A nanobody against a Caenorhabditis Mediator subunit 15 KIX domain-containing protein

A methionine stood out on the target's largely helical binding site, within reach of all three CDR loops of the starting nanobody. The target was a KIX domain-containing Mediator complex subunit 15 protein from Caenorhabditis. All structures here were modeled, and every statement about binding was a prediction drawn from them, not a measurement.

Target sequence: MDPILNTFTGWRELRQERRDEIVAQLVVMFHPVAPRIYIEEAKAAERRYFAQATEFTEYLQNVGDFVHRLGRNSRQG

Starting nanobody: QVKLQESGGGLVQPGESLTLSCAVSVRVSSINFVGWYRQAPGKQREMVASILLYGLLLYLDSVKGRFTVSRDNTKNTVKLQMNSLKPEDTAIYYCNAVQPTRSGLVFYWGQGTQVTVSS

Predicted complex (target, then binder):
Amino acid sequence: MDPILNTFTGWRELRQERRDEIVAQLVVMFHPVAPRIYIEEAKAAERRYFAQATEFTEYLQNVGDFVHRLGRNSRQG
Amino acid sequence: QVKLQESGGGLVQPGESLTLSCAVSVRVSSINFVGWYRQAPGKQREMVASILLYGLLLYLDSVKGRFTVSRDNTKNTVKLQMNSLKPEDTAIYYCNAVQPTRSGLVFYWGQGTQVTVSS
Repeated sequence: MDPILNTFTGWRELRQERRDEIVAQLVVMFHPVAPRIYIEEAKAAERRYFAQATEFTEYLQNVGDFVHRLGRNSRQG
Repeated sequence: QVKLQESGGGLVQPGESLTLSCAVSVRVSSINFVGWYRQAPGKQREMVASILLYGLLLYLDSVKGRFTVSRDNTKNTVKLQMNSLKPEDTAIYYCNAVQPTRSGLVFYWGQGTQVTVSS
């Protein structure tokens, strides 16, 4: 078991390093072949969703949906 | 499809403890995010405790130090140990799983288990 129980006070208190880890996990989940090309755009979108969301599920859903659509908004369909 | 079933709720007095369990229909180790949410009457559902990838643990501020979330791979469950319970912890507690699919992220929810802390 990983002993990394951080001193979070709640999801609104997540530091950028932890949020970047969440973004990276989502990018690899949806774009396992070439995740690196999407990371910076996903991070930029995550900042907006973090600021806007009223609860964690809304935040996670919005970031996940954005990451899922990356590369798919073009002609790839 | 991931199916989730909570158990272990009940009526307790302040200061007492409860352990919630969530039986998972697939291998719990294969689920990307698992956790517990709660909803009190007239309030929004809120994240209580979650396990993300790589052992990242997230806790609601008001339960930190009192609640512990874990996976039990042997019993294929997600557990929430709740200590030092307070009346404000009274809620329906829901188990949650999040998985990537071809259509995006999918959230799976159990039916909930009632926890009531009465003075």

Numbering ran sequentially along each chain, not by an antibody scheme. The methionine was target Met29, and with Ile22, Leu26, Phe30 and Leu60 it formed a hydrophobic surface. Every change below was made in the binder, and the starting design was the initial running best.

Leu56Phe enlarged a CDR2 residue that had packed on target Arg18. The change was predicted to be neutral and was not kept. The ring only grazed target Arg18, Glu21 and Gln25, and neighboring binder residues lost more packing than they gained, so the added bulk seemed to buy nothing.

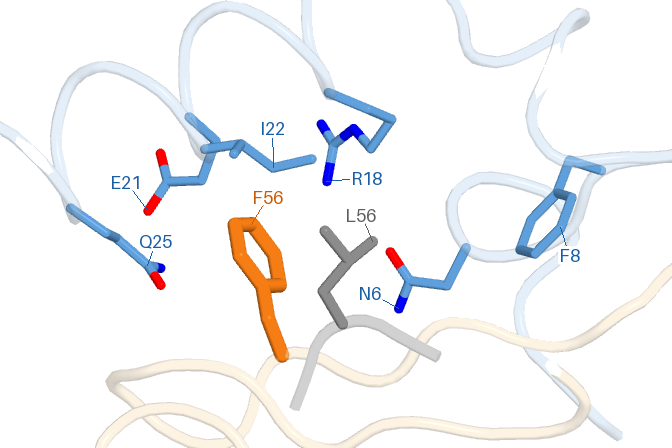
Leu56Phe near target Arg18, Glu21 and Gln25, with the old side chain gray, the new one orange and target residues blue. These views use one predicted model apiece and draw its polar contacts as dashes; the discussion ignores those that don't recur across predictions.

Gly104Leu added a side chain in CDR3, where the glycine had lightly brushed target Phe30 and His68. Predicted binding was far weaker, and no reliable pose emerged. The loop may have needed glycine's small size or its unusual backbone freedom.

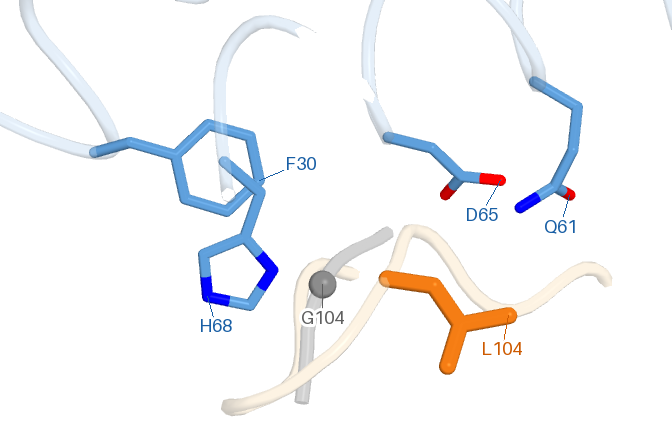
Gly104Leu beside target Phe30, Asp65 and His68.

Leu56Tyr and Leu58Trp came together, replacing leucines that had rested on target Arg18 and on target Phe8, Leu14 and Phe56, respectively. This variant was expected to be a much weaker binder and could not be placed with confidence. The two large rings may have crowded CDR2, though neither could be blamed alone.

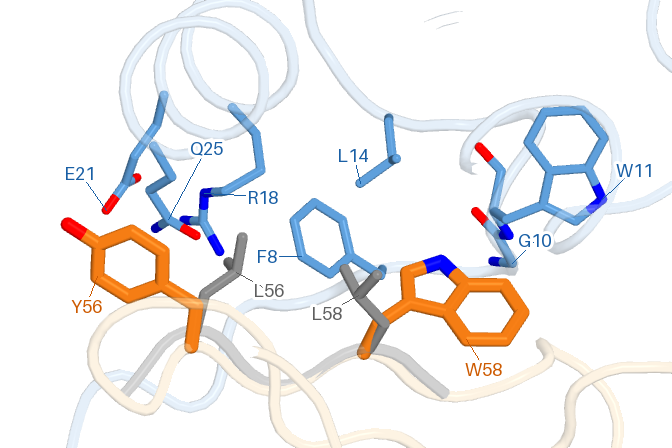
Leu56Tyr and Leu58Trp laid onto the earlier pose, near target Phe8, Leu14 and Arg18.

Leu56Met put a flexible chain in place of the leucine on target Arg18. It was expected neither to help nor to hurt, and the leucine stayed. Methionine kept the Arg18 contact and also reached target Ile22, apparently doing much the same hydrophobic job.

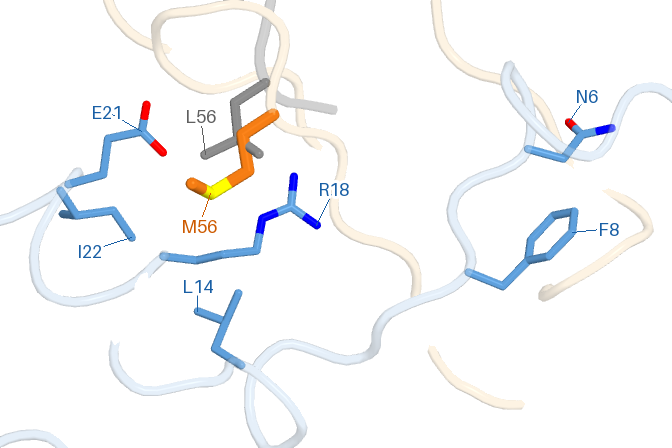
Leu56Met with target Arg18 and Ile22.

Phe107Tyr added a hydroxyl to the CDR3 ring lying against target Thr57, Leu60 and Gln61. The variant was predicted to bind far worse, with no dependable pose. A hydroxyl can be costly to bury, which may have mattered in this design, but there were no contacts to confirm it.

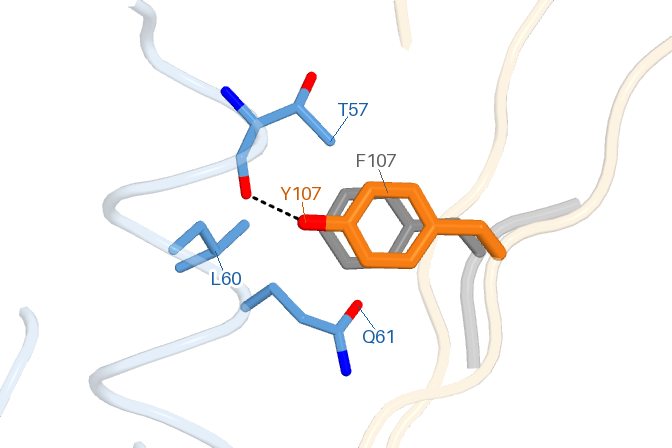
Phe107Tyr against target Thr57, Leu60 and Gln61.

Gly104Pro was paired with Leu105Met. The glycine had skimmed target Phe30 and His68, while the leucine had packed on target Leu26, Phe30, Leu60 and Gly64 and hydrogen-bonded through its backbone to Gln61. The pair was predicted to be strongly deleterious, and the model settled on no trustworthy pose. Proline's constrained backbone could have distorted the loop, though the methionine's share was unknown.

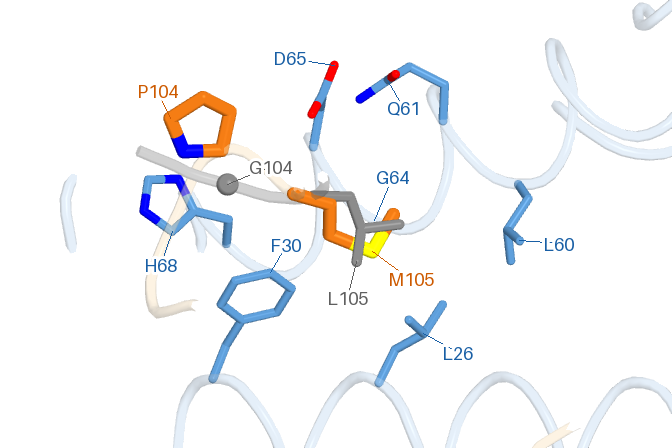
Gly104Pro and Leu105Met laid onto the earlier pose, among target Leu26, Phe30, Leu60 and His68.

Ser103His changed a CDR3 residue in only faint contact with target His68. Predicted binding was about the same, so the running best stood. Histidine made equally little contact, suggesting that this side chain lay at the margin of the interface.

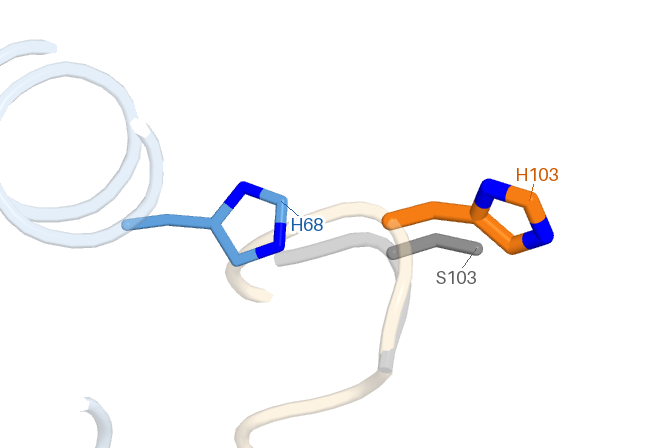
Ser103His next to target His68.

Pro100Glu and Leu105Val altered the proline on target Met29 and Phe30 and the leucine on target Leu26, Phe30, Leu60 and Gly64. Together they were expected to hurt badly, and the pose became uncertain. A charge facing a nonpolar surface and a shorter side chain at 105 were both plausible causes.

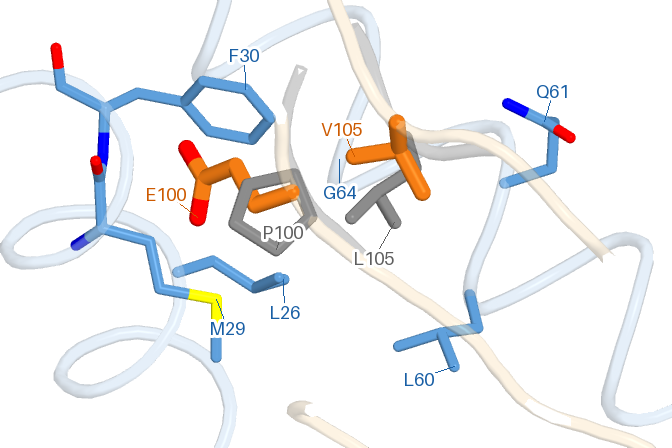
Pro100Glu and Leu105Val laid onto the earlier pose, facing target Leu26, Met29, Phe30 and Leu60.

Leu53Pro replaced a CDR2 leucine that had packed on target Gln25 and Met29 and made a backbone hydrogen bond to Gln25. The variant was predicted to bind better and became the running best. Proline kept only the Gln25 packing, but binder Phe33 now reached target Ile22, binder Tyr54 met target Glu21, and binder Leu52 took over target Phe56 from binder Met47. Proline probably shaped the loop in a way that seated its neighbors better.

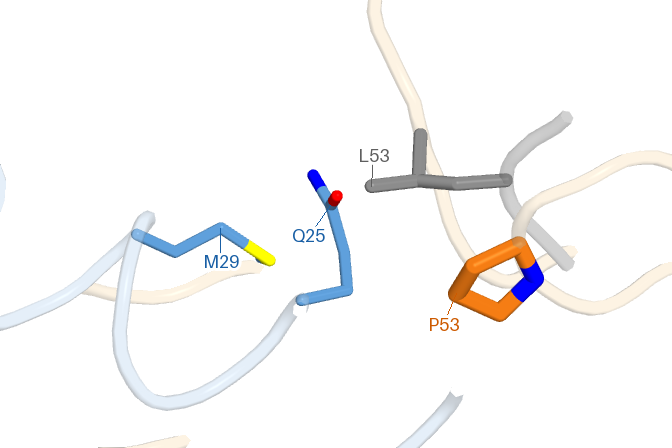
Leu53Pro beside target Gln25 and Met29.

With Pro53 in place, Leu56Phe was combined with Arg102Ser. The leucine now lay on target Phe8, Leu14 and Arg18, and the arginine's backbone was hydrogen-bonded to target His68. Predicted binding was weaker. Serine preserved that bond, but the new ring traded target Leu14 for Asn6, and binder Phe33 lost target Met29. Poorer hydrophobic packing was a likely cause.

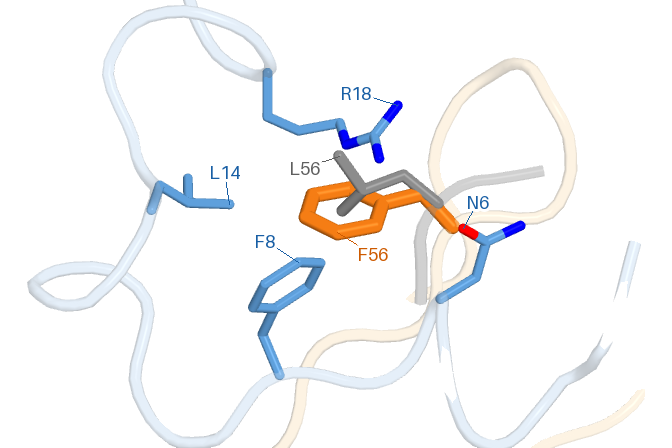
Leu56Phe among target Asn6, Phe8, Leu14 and Arg18.

Thr101Gly and Phe107Tyr changed a threonine that had just reached target Phe30 and His68 and the ring on target Thr57, Leu60 and Gln61. The combination was predicted to be neutral and was set aside. Tyrosine packed only on Thr57, while binder Leu105 gained packing on target Gln61 and a backbone hydrogen bond to Asp65. Tyrosine was therefore tolerable in this setting, perhaps because Gly101 or Pro53 let the interface adjust.

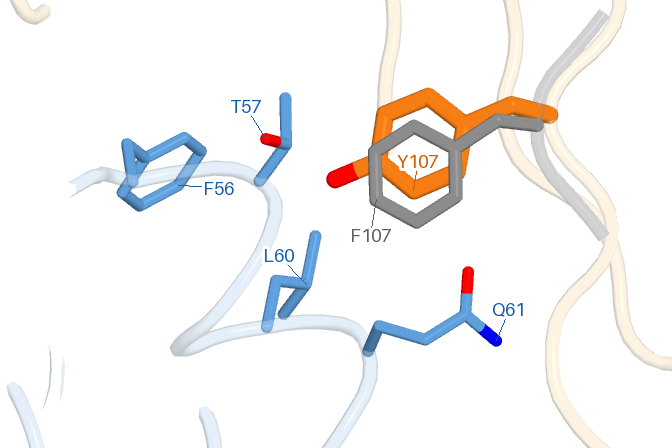
Phe107Tyr with target Phe56, Thr57, Leu60 and Gln61.

Gly55Leu and Arg102Thr replaced residues whose backbones had hydrogen-bonded to target Asn6 and His68, respectively. This variant was expected to be a weaker binder. Threonine held the His68 bond, but Leu55 found no stable partner, binder Leu57 lost its backbone pairing with target Asn6 and Phe8, and binder Phe33 left target Ile22. That pattern suggested a disturbed CDR2 turn, although the two changes were not separated.

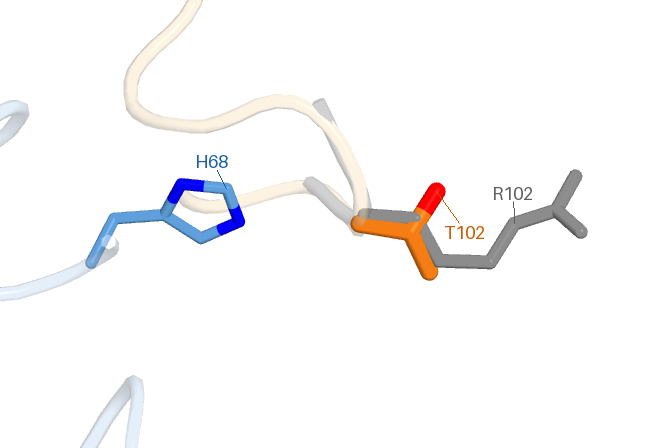
Arg102Thr next to target His68.

Leu56Phe was then tried alone on the Pro53 design, replacing the leucine on target Phe8, Leu14 and Arg18. It was predicted to be deleterious. The ring packed on target Arg18 and Glu21 but not on the two hydrophobic residues, and binder Phe33 lost target Ile22. The same change had been neutral earlier, possibly because the leucine then had less packing to lose.

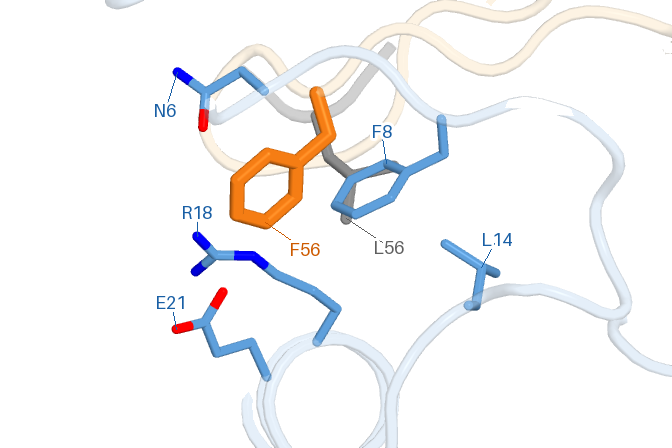
Leu56Phe near target Phe8, Leu14, Arg18 and Glu21.

Phe33Ile and Leu52Phe removed a ring from CDR1 and added one to CDR2. Phe33 had covered target Ile22, Leu26, Met29 and Leu60, and Leu52 had touched target Phe56. The pair was expected to help, and it became the running best. The pose shifted: Ile33 kept Met29, while Phe52 settled on target Ile22, Gln25 and Leu60. Binder Tyr54 gained a backbone hydrogen bond to target Gln25 and packing on Val28, and binder Met47 returned to target Phe56. The smaller isoleucine may have made room for the new ring, but neither change was tested alone.

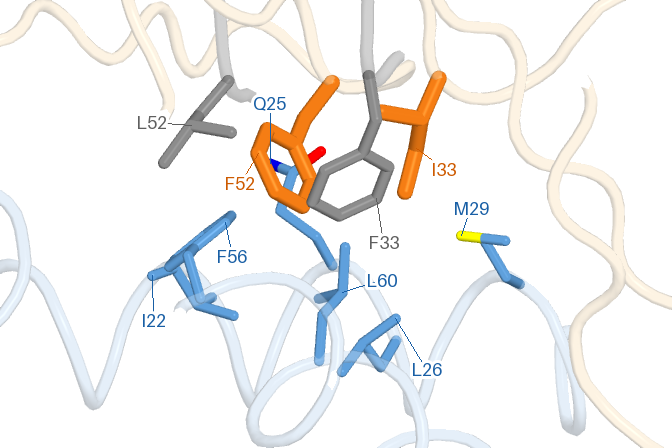
Phe33Ile and Leu52Phe against target Ile22, Gln25, Met29 and Leu60.

Gly104Glu placed an acid where the glycine had grazed target Phe30, Asp65 and His68. Predicted binding fell sharply. The glutamate sat close to the like charge of Asp65, and binder Pro100 lost target Met29. Repulsion probably contributed, but uncharged replacements had also fared badly, pointing to a broader need for glycine.

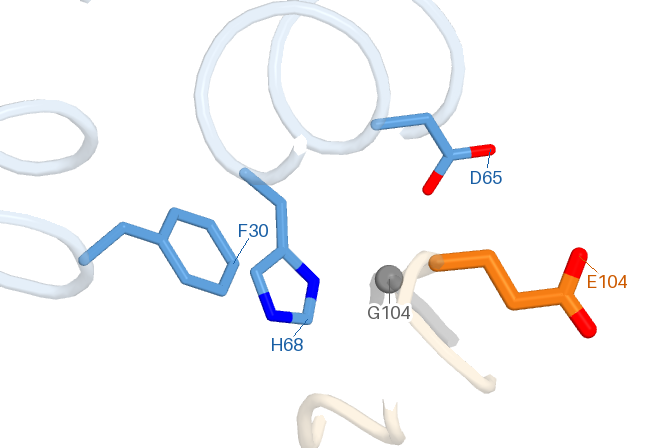
Gly104Glu with target Phe30, Asp65 and His68.

Leu58Gly and Arg102Val replaced the leucine now packed on target Arg18 and Ile22 and the arginine whose backbone held target His68. The variant was predicted to bind worse. Valine retained the backbone bond, but Gly58 merely brushed target Phe8. Despite new contacts elsewhere, binder Phe52 lost target Gln25 and Leu60, and binder Tyr54 lost its hydrogen bond. Leu58 may have been supporting CDR2, though a cost from removing the arginine could not be excluded.

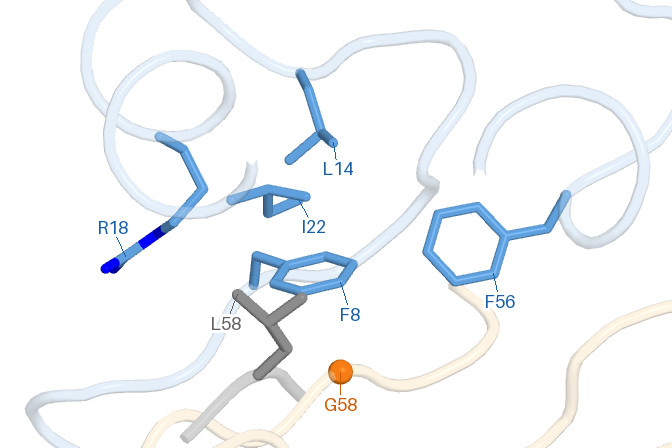
Leu58Gly near target Phe8, Arg18 and Ile22.

The best design overall carried Phe33Ile, Leu52Phe and Leu53Pro. It was expected to be a much stronger binder than the start, and its interface was modeled with confidence.

Final nanobody: QVKLQESGGGLVQPGESLTLSCAVSVRVSSINIVGWYRQAPGKQREMVASIFPYGLLLYLDSVKGRFTVSRDNTKNTVKLQMNSLKPEDTAIYYCNAVQPTRSGLVFYWGQGTQVTVSS

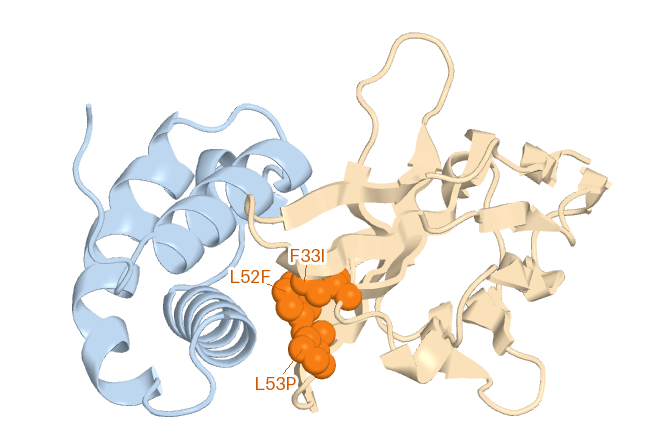
The whole final complex, with the target pale blue, the binder pale orange and the side chains changed from the start as orange spheres.

For this target, the predictions favored broad hydrophobic coverage from well-shaped loops. In CDR2 they favored proline at 53 and an aromatic ring at 52, paired with the smaller Ile33 in CDR1, to cover target Ile22, Gln25, Met29 and Leu60. Binder Tyr54 added a backbone hydrogen bond to target Gln25, and leucines at 56 and 58 suited target Arg18 and Ile22. In CDR3 they favored keeping Pro100 on target Met29 and Phe30, glycine at 104, and nonpolar Leu105 and Phe107 against target Leu60 and Gln61. Framework Tyr37, Met47 and Trp109 completed the surface at target Phe56 and Thr57.

The predictions argued against any of the side chains tried at binder position 104, including an acid near target Asp65. Rings at 56 brought no gain, and tyrosine at 107 was neutral at best. Variants that altered Gly55, Leu58, Pro100, Arg102 or Leu105 all had weaker predicted binding, but each carried a second change, so those warnings were less certain.